The target was a bacterial transcriptional regulator of the ArsR family. Its site was a largely helical surface, formed by stretches from both the N-terminal and C-terminal parts of the chain, and the binder was a 93-residue helical minibinder.

Target sequence: MVNQYEDNLNEIFHALSDPTRREIVYMMAQKERTVSELAEPFDMSLAAISKHIKVLERANLVERNVRGRTHICRLNAASLSQVSEWLRFYERFWSNRFDPLEKELIKAQKKEH

Starting binder sequence: HKLSEKERIKAFLKNFNPDSVKAYLLGKAELIKKNKERYKKIFSEKVGPKDAEDILDFLQKIFEEKAKNISEEEAKKYEKKVKKLYKRLLKLQ

The two are predicted to dock like this:
Amino acid sequence: MVNQYEDNLNEIFHALSDPTRREIVYMMAQKERTVSELAEPFDMSLAAISKHIKVLERANLVERNVRGRTHICRLNAASLSQVSEWLRFYERFWSNRFDPLEKELIKAQKKEH
Amino acid sequence: HKLSEKERIKAFLKNFNPDSVKAYLLGKAELIKKNKERYKKIFSEKVGPKDAEDILDFLQKIFEEKAKNISEEEAKKYEKKVKKLYKRLLKLQ
Repeated sequence: MVNQYEDNLNEIFHALSDPTRREIVYMMAQKERTVSELAEPFDMSLAAISKHIKVLERANLVERNVRGRTHICRLNAASLSQVSEWLRFYERFWSNRFDPLEKELIKAQKKEH
Repeated sequence: HKLSEKERIKAFLKNFNPDSVKAYLLGKAELIKKNKERYKKIFSEKVGPKDAEDILDFLQKIFEEKAKNISEEEAKKYEKKVKKLYKRLLKLQ
């Protein structure tokens, strides 16, 4: 269980170390896209773009949805949340380092009494 | 007194819902922005200092962009995935 968690994080770090893959992820953050649409702004072969997308899929950053013959690529932004939580745990005591949402949820908890 | 990490995770799981997802994404961007130098130090152990800064800047940008354009349907799916992540974090406590 712990090894599987760290293996996924390492794949995310590897996937995001390449600026081309970062740009691909940014395009998907704007909206879901076909492989052809993702390849459009790059001066590289479709095979080269497909290899980048495969790395992103291995890292669980990209999800494919098949609609007929078209493969739609969508960002799995929840995988990126793993990185932010890893940063918090690795630093150890992050008391008073709640993000704004967590602060609001803590307020809601106090109101329950 | 400060909440323990276990208590923080339980409070999150109790109160997080699809309507909170945009605020969650913006909160992650703000967290990175406010802690960038510390996070850069940690990340540099994994990827090197240049890549660490680029990845952190990228993560902030992505969380902001996703918050801007996430649909109601995506927010429901995202909420489920984030809760699953926090349930795993709770088990590691």

All structures and binding changes came from computational prediction rather than lab measurement. Each mutant was made from, and compared with, the best binder so far, called the parent sequence.

## K77E

K77E, in binder helix 4, was computed to be favorable and was carried forward. Lys77 had formed a salt bridge with target Glu63 but sat near the like charge of target Arg74. Glu77 paired with Arg74 instead, suggesting that the arginine was the better partner for this position.

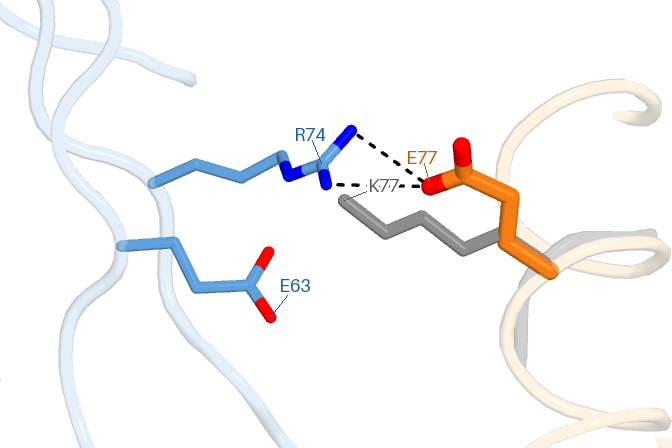
K77E beside target Glu63 and Arg74, with the old side chain in gray, the new one in orange and target residues in blue. The close-ups each come from a single predicted structure, whose polar contacts are dashed; only those that persist from model to model count as bonds in the text.

## L3A

Predicted binding was about the same with L3A, which was not kept. Leu3, in the binder's N-terminal loop, had touched target Phe98 and Ile106, whereas alanine found no lasting partner. Those hydrophobic contacts apparently contributed little.

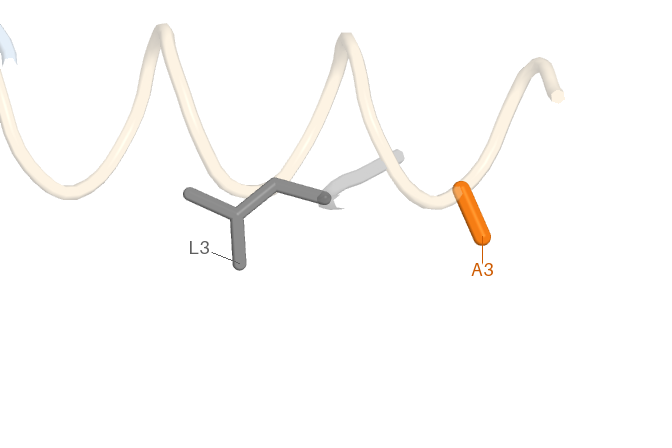
L3A, with the old binder laid onto the new pose and no target residue near enough to draw.

## K61W

The helix 3 mutant K61W was predicted to bind worse and was dropped. Both lysine and tryptophan lay against target Tyr26, so the large ring gained no new partner. Elsewhere, binder Glu77 came near the like charge of target Glu63, a possible but uncertain cause of the decline.

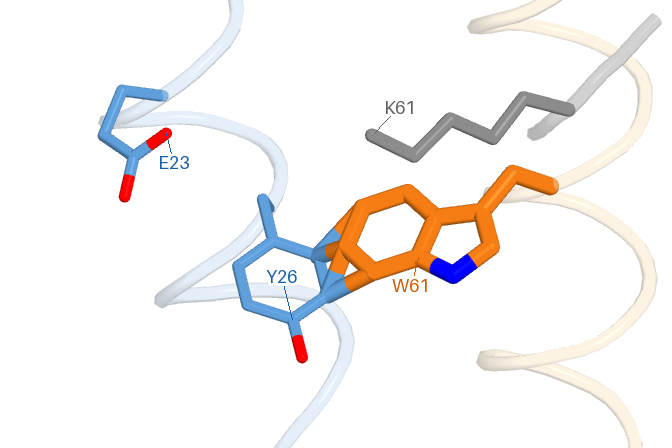
K61W with target Glu23 and Tyr26.

## K66W

K66W, further along helix 3, was computed to be unfavorable, so lysine stayed. Tryptophan preserved the contact with target Ala77 and also reached target Ala29 and Leu75. These added hydrophobic contacts did not explain the result.

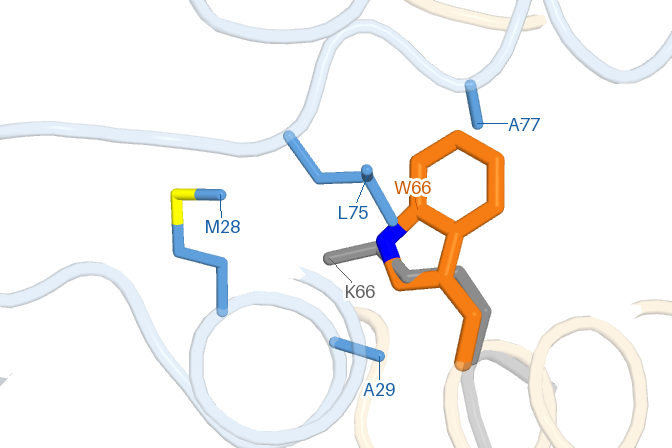
K66W among target Met28, Ala29, Leu75 and Ala77.

## Y39K

The Y39K mutant was predicted to bind far worse and was discarded. Tyr39, in binder helix 2, had rested against target Leu87 and Glu91. The mutant could not be placed reliably on the target, leaving its contacts unknown. A charge may have been poorly suited to the hydrophobic surface at Leu87, despite the nearby glutamate.

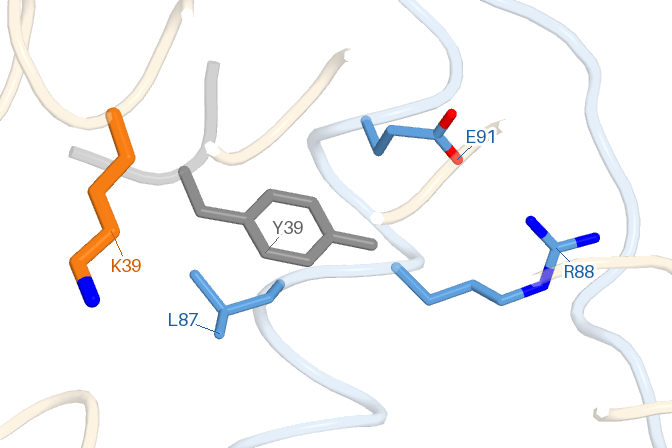
Y39K laid onto the parent sequence's pose, with target Leu87, Arg88 and Glu91.

## Y39L

At the same position, Y39L was computed to be neutral, and tyrosine was retained. Leucine held on to target Leu87 and traded target Glu91 for Trp86 and Trp94. Taken with Y39K, this suggested that the position needed hydrophobic surface more than a ring or hydroxyl.

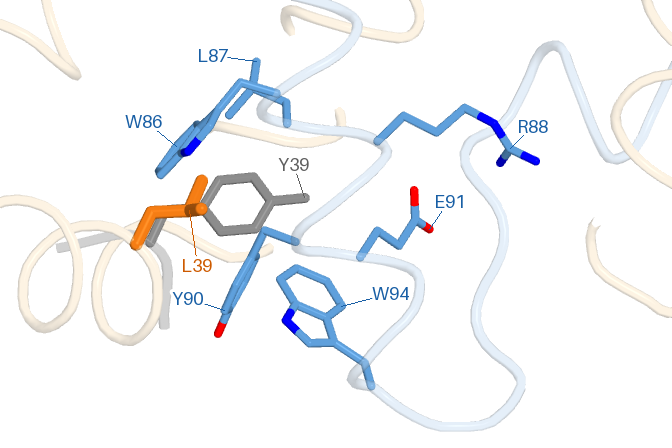
Y39L with target Trp86, Leu87, Glu91 and Trp94.

## I42A

I42A, in helix 2, left predicted binding essentially unchanged and was not adopted. Isoleucine had touched target Trp86, Leu87 and Tyr90, while alanine reached only Tyr90. Although well placed in the interface, the larger side chain seemed dispensable.

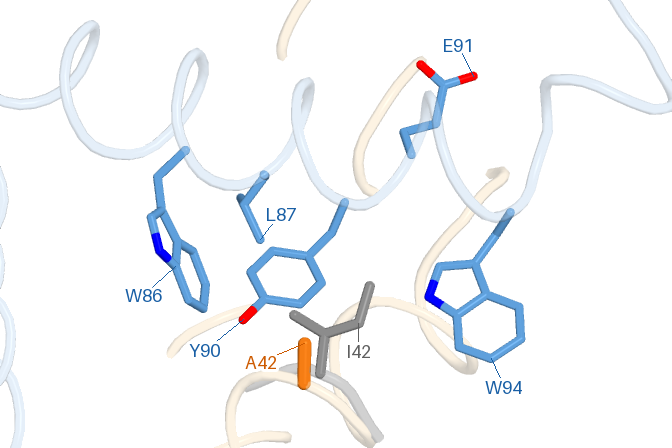
I42A facing target Trp86, Leu87 and Tyr90.

## V47M

The V47M mutant was predicted to bind about as well as the parent sequence, which stayed in place. Either side chain at this helix 2 position met target Phe13. The mutant also lost the salt bridge between binder Asp54 and target Arg22, among other shifts, with no evident net cost.

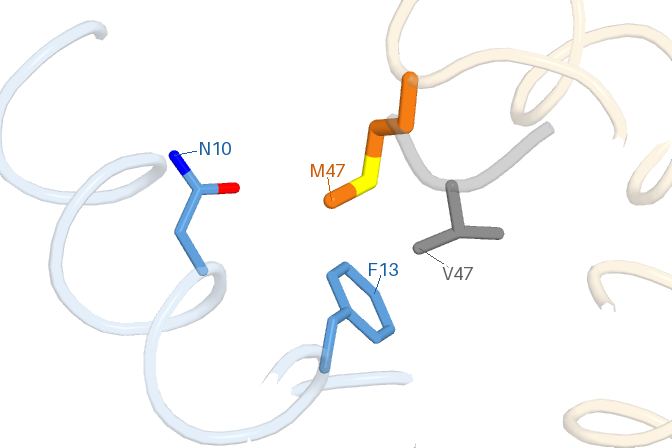
V47M near target Asn10 and Phe13.

## K46N

K46N was computed to be unfavorable and was left behind. Lys46, in binder helix 2, had lain against target Phe13 and Trp86. Asparagine exchanged those contacts for a hydrogen bond to target Asn10, and binder Leu59 lost touch with target Leu80 and Val83. Lysine's long aliphatic stem probably covered the aromatic rings in a way that a short amide could not.

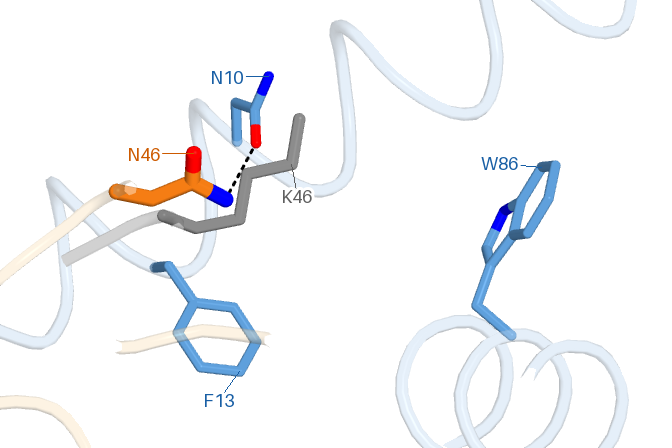
K46N with target Asn10, Phe13 and Trp86.

## F43L

With F43L, the binder was predicted to bind better, and this mutant became the parent sequence. Phe43, in helix 2, had contacted target Phe13, Val83, Trp86 and Leu87, of which leucine kept only Phe13. The contacts alone did not account for the gain, though a smaller side chain may have fitted more easily among these residues.

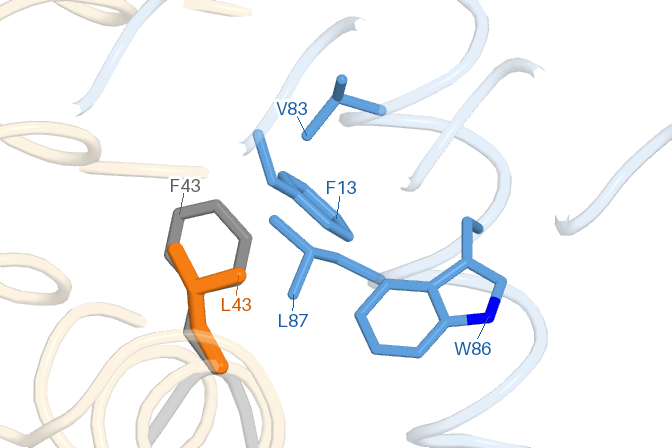
F43L among target Phe13, Val83, Trp86 and Leu87.

## F58Y

The helix 3 mutation F58Y was computed to be neutral and was not kept. Phenylalanine had sat against target Leu16, Arg22 and Val25. Tyrosine met target Arg22 and Tyr26 and hydrogen-bonded to target Glu23, so the new interactions plausibly offset the lost hydrophobic ones.

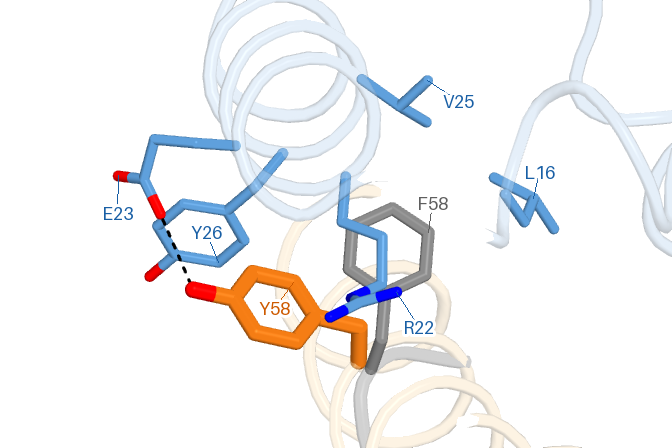
F58Y with target Leu16, Arg22, Glu23, Val25 and Tyr26.

## L26K

L26K, in helix 2, was computed to be favorable and joined the parent sequence. Neither leucine nor lysine made persistent contact with the target. Elsewhere, binder Lys66 moved from target Ala77 to Ala29 and Leu75, and binder Asn69 lost contact with target Gln30. The benefit was presumably indirect, and its cause remained unclear.

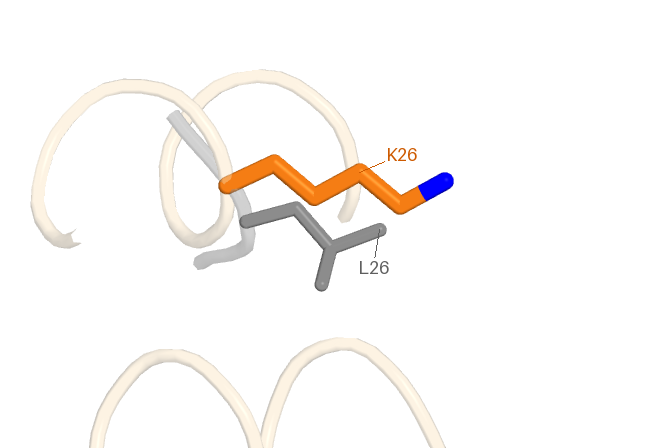
L26K, with no target residue close enough to be shown.

## I62Y

The I62Y mutant was predicted to bind much worse, so isoleucine remained. Ile62, in binder helix 3, had nestled among target Val25, Tyr26, Ala29 and Leu80. Tyrosine reached target Leu75 but lost Val25 and Tyr26, while binder Glu65 came away from target Ala29 and Gln30. The long, polar-tipped side chain probably fitted this hydrophobic patch poorly and disturbed its neighbors.

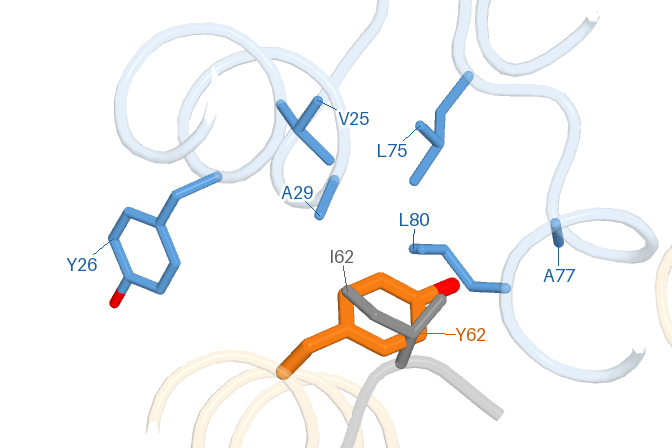
I62Y among target Val25, Tyr26, Ala29, Leu75 and Leu80.

## L43V

L43V made no appreciable difference to predicted binding, and leucine stayed. Valine maintained the contact with target Phe13 and also touched target Leu87. This fitted the idea that binder position 43 suited an aliphatic side chain smaller than phenylalanine.

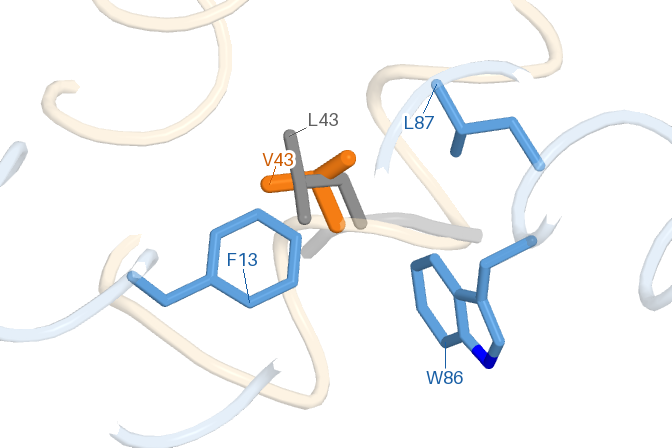
L43V beside target Phe13, Trp86 and Leu87.

## R88I

R88I, late in binder helix 4, was computed to be neutral and was not carried forward. Arginine had only grazed target Tyr5, and isoleucine merely brushed target Met1. The position probably lay too far out on the rim for its chemistry to matter much.

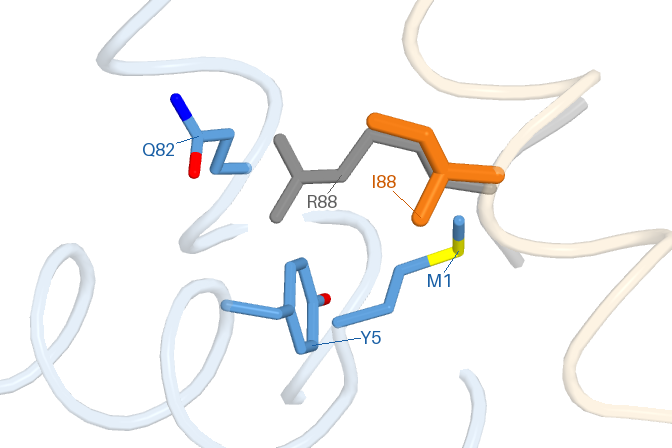
R88I with target Met1, Tyr5 and Gln82.

## V82E

The helix 4 mutant V82E was predicted to bind better and became the parent sequence. Valine had made only marginal contact with target Ala78 and Ser81, whereas glutamate hydrogen-bonded to Ser81. Binder Lys28 also gained a hydrogen bond to that serine and lost its salt bridge with target Glu85. A longer, polar side chain appeared to satisfy a hydroxyl that valine could not.

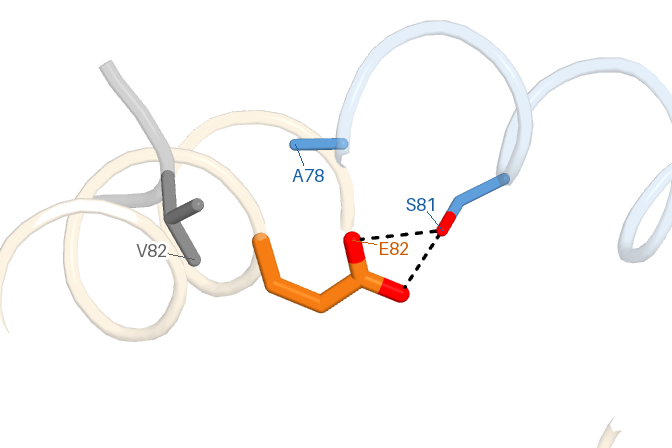
V82E next to target Ala78 and Ser81.

## K61A

Predicted binding held steady with K61A, which was not adopted. Alanine still touched target Tyr26, as lysine had. Together with K61W, this suggested that binder position 61 needed neither charge nor length but accommodated a bulky ring poorly.

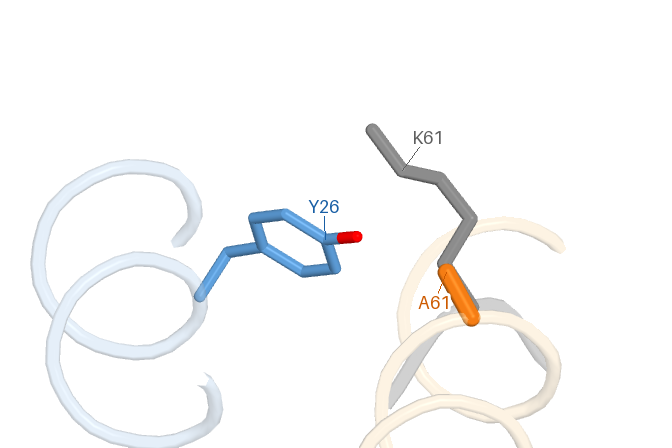
K61A beside target Tyr26.

## The resulting design

The best design was K77E+F43L+L26K+V82E. It was predicted to bind far better than the starting sequence, and its interface was modelled with confidence.

Final binder sequence: HKLSEKERIKAFLKNFNPDSVKAYLKGKAELIKKNKERYKKILSEKVGPKDAEDILDFLQKIFEEKAKNISEEEAKEYEKKEKKLYKRLLKLQ

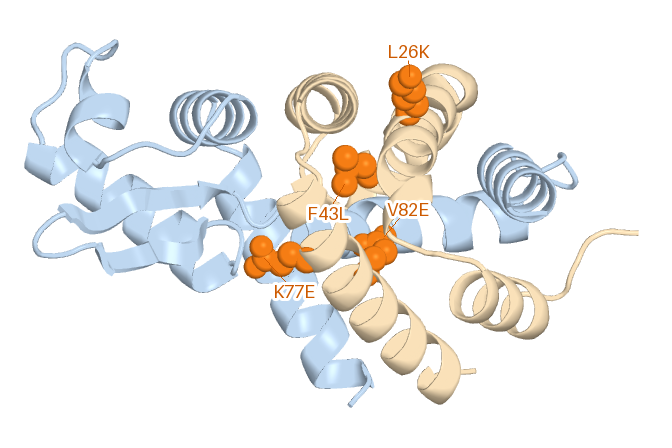
The whole final complex, with the target in pale blue, the binder in pale orange and side chains that differ from the start as orange spheres.

## What the target wanted

The predictions favored a closely fitted hydrophobic core on binder helices 2 and 3. Position 39 called for tyrosine or leucine against target Leu87, and position 43 for leucine or valine against target Phe13. Position 46 suited a long side chain, lysine, across target Phe13 and Trp86, while position 62 suited isoleucine among target Val25, Tyr26, Ala29 and Leu80.

On binder helix 4, they favored matched polar partners: Glu77 for target Arg74 and Glu82 for target Ser81. Lysine was also preferred at binder position 26, without direct contact. Binder positions 3, 42, 47, 58 and 88 tolerated the substitutions tried, and position 61 accepted alanine.

On the binder, the predictions argued against lysine at 39 and tyrosine at 62 above all, and also against a short amide at 46 and tryptophan at 61 or 66.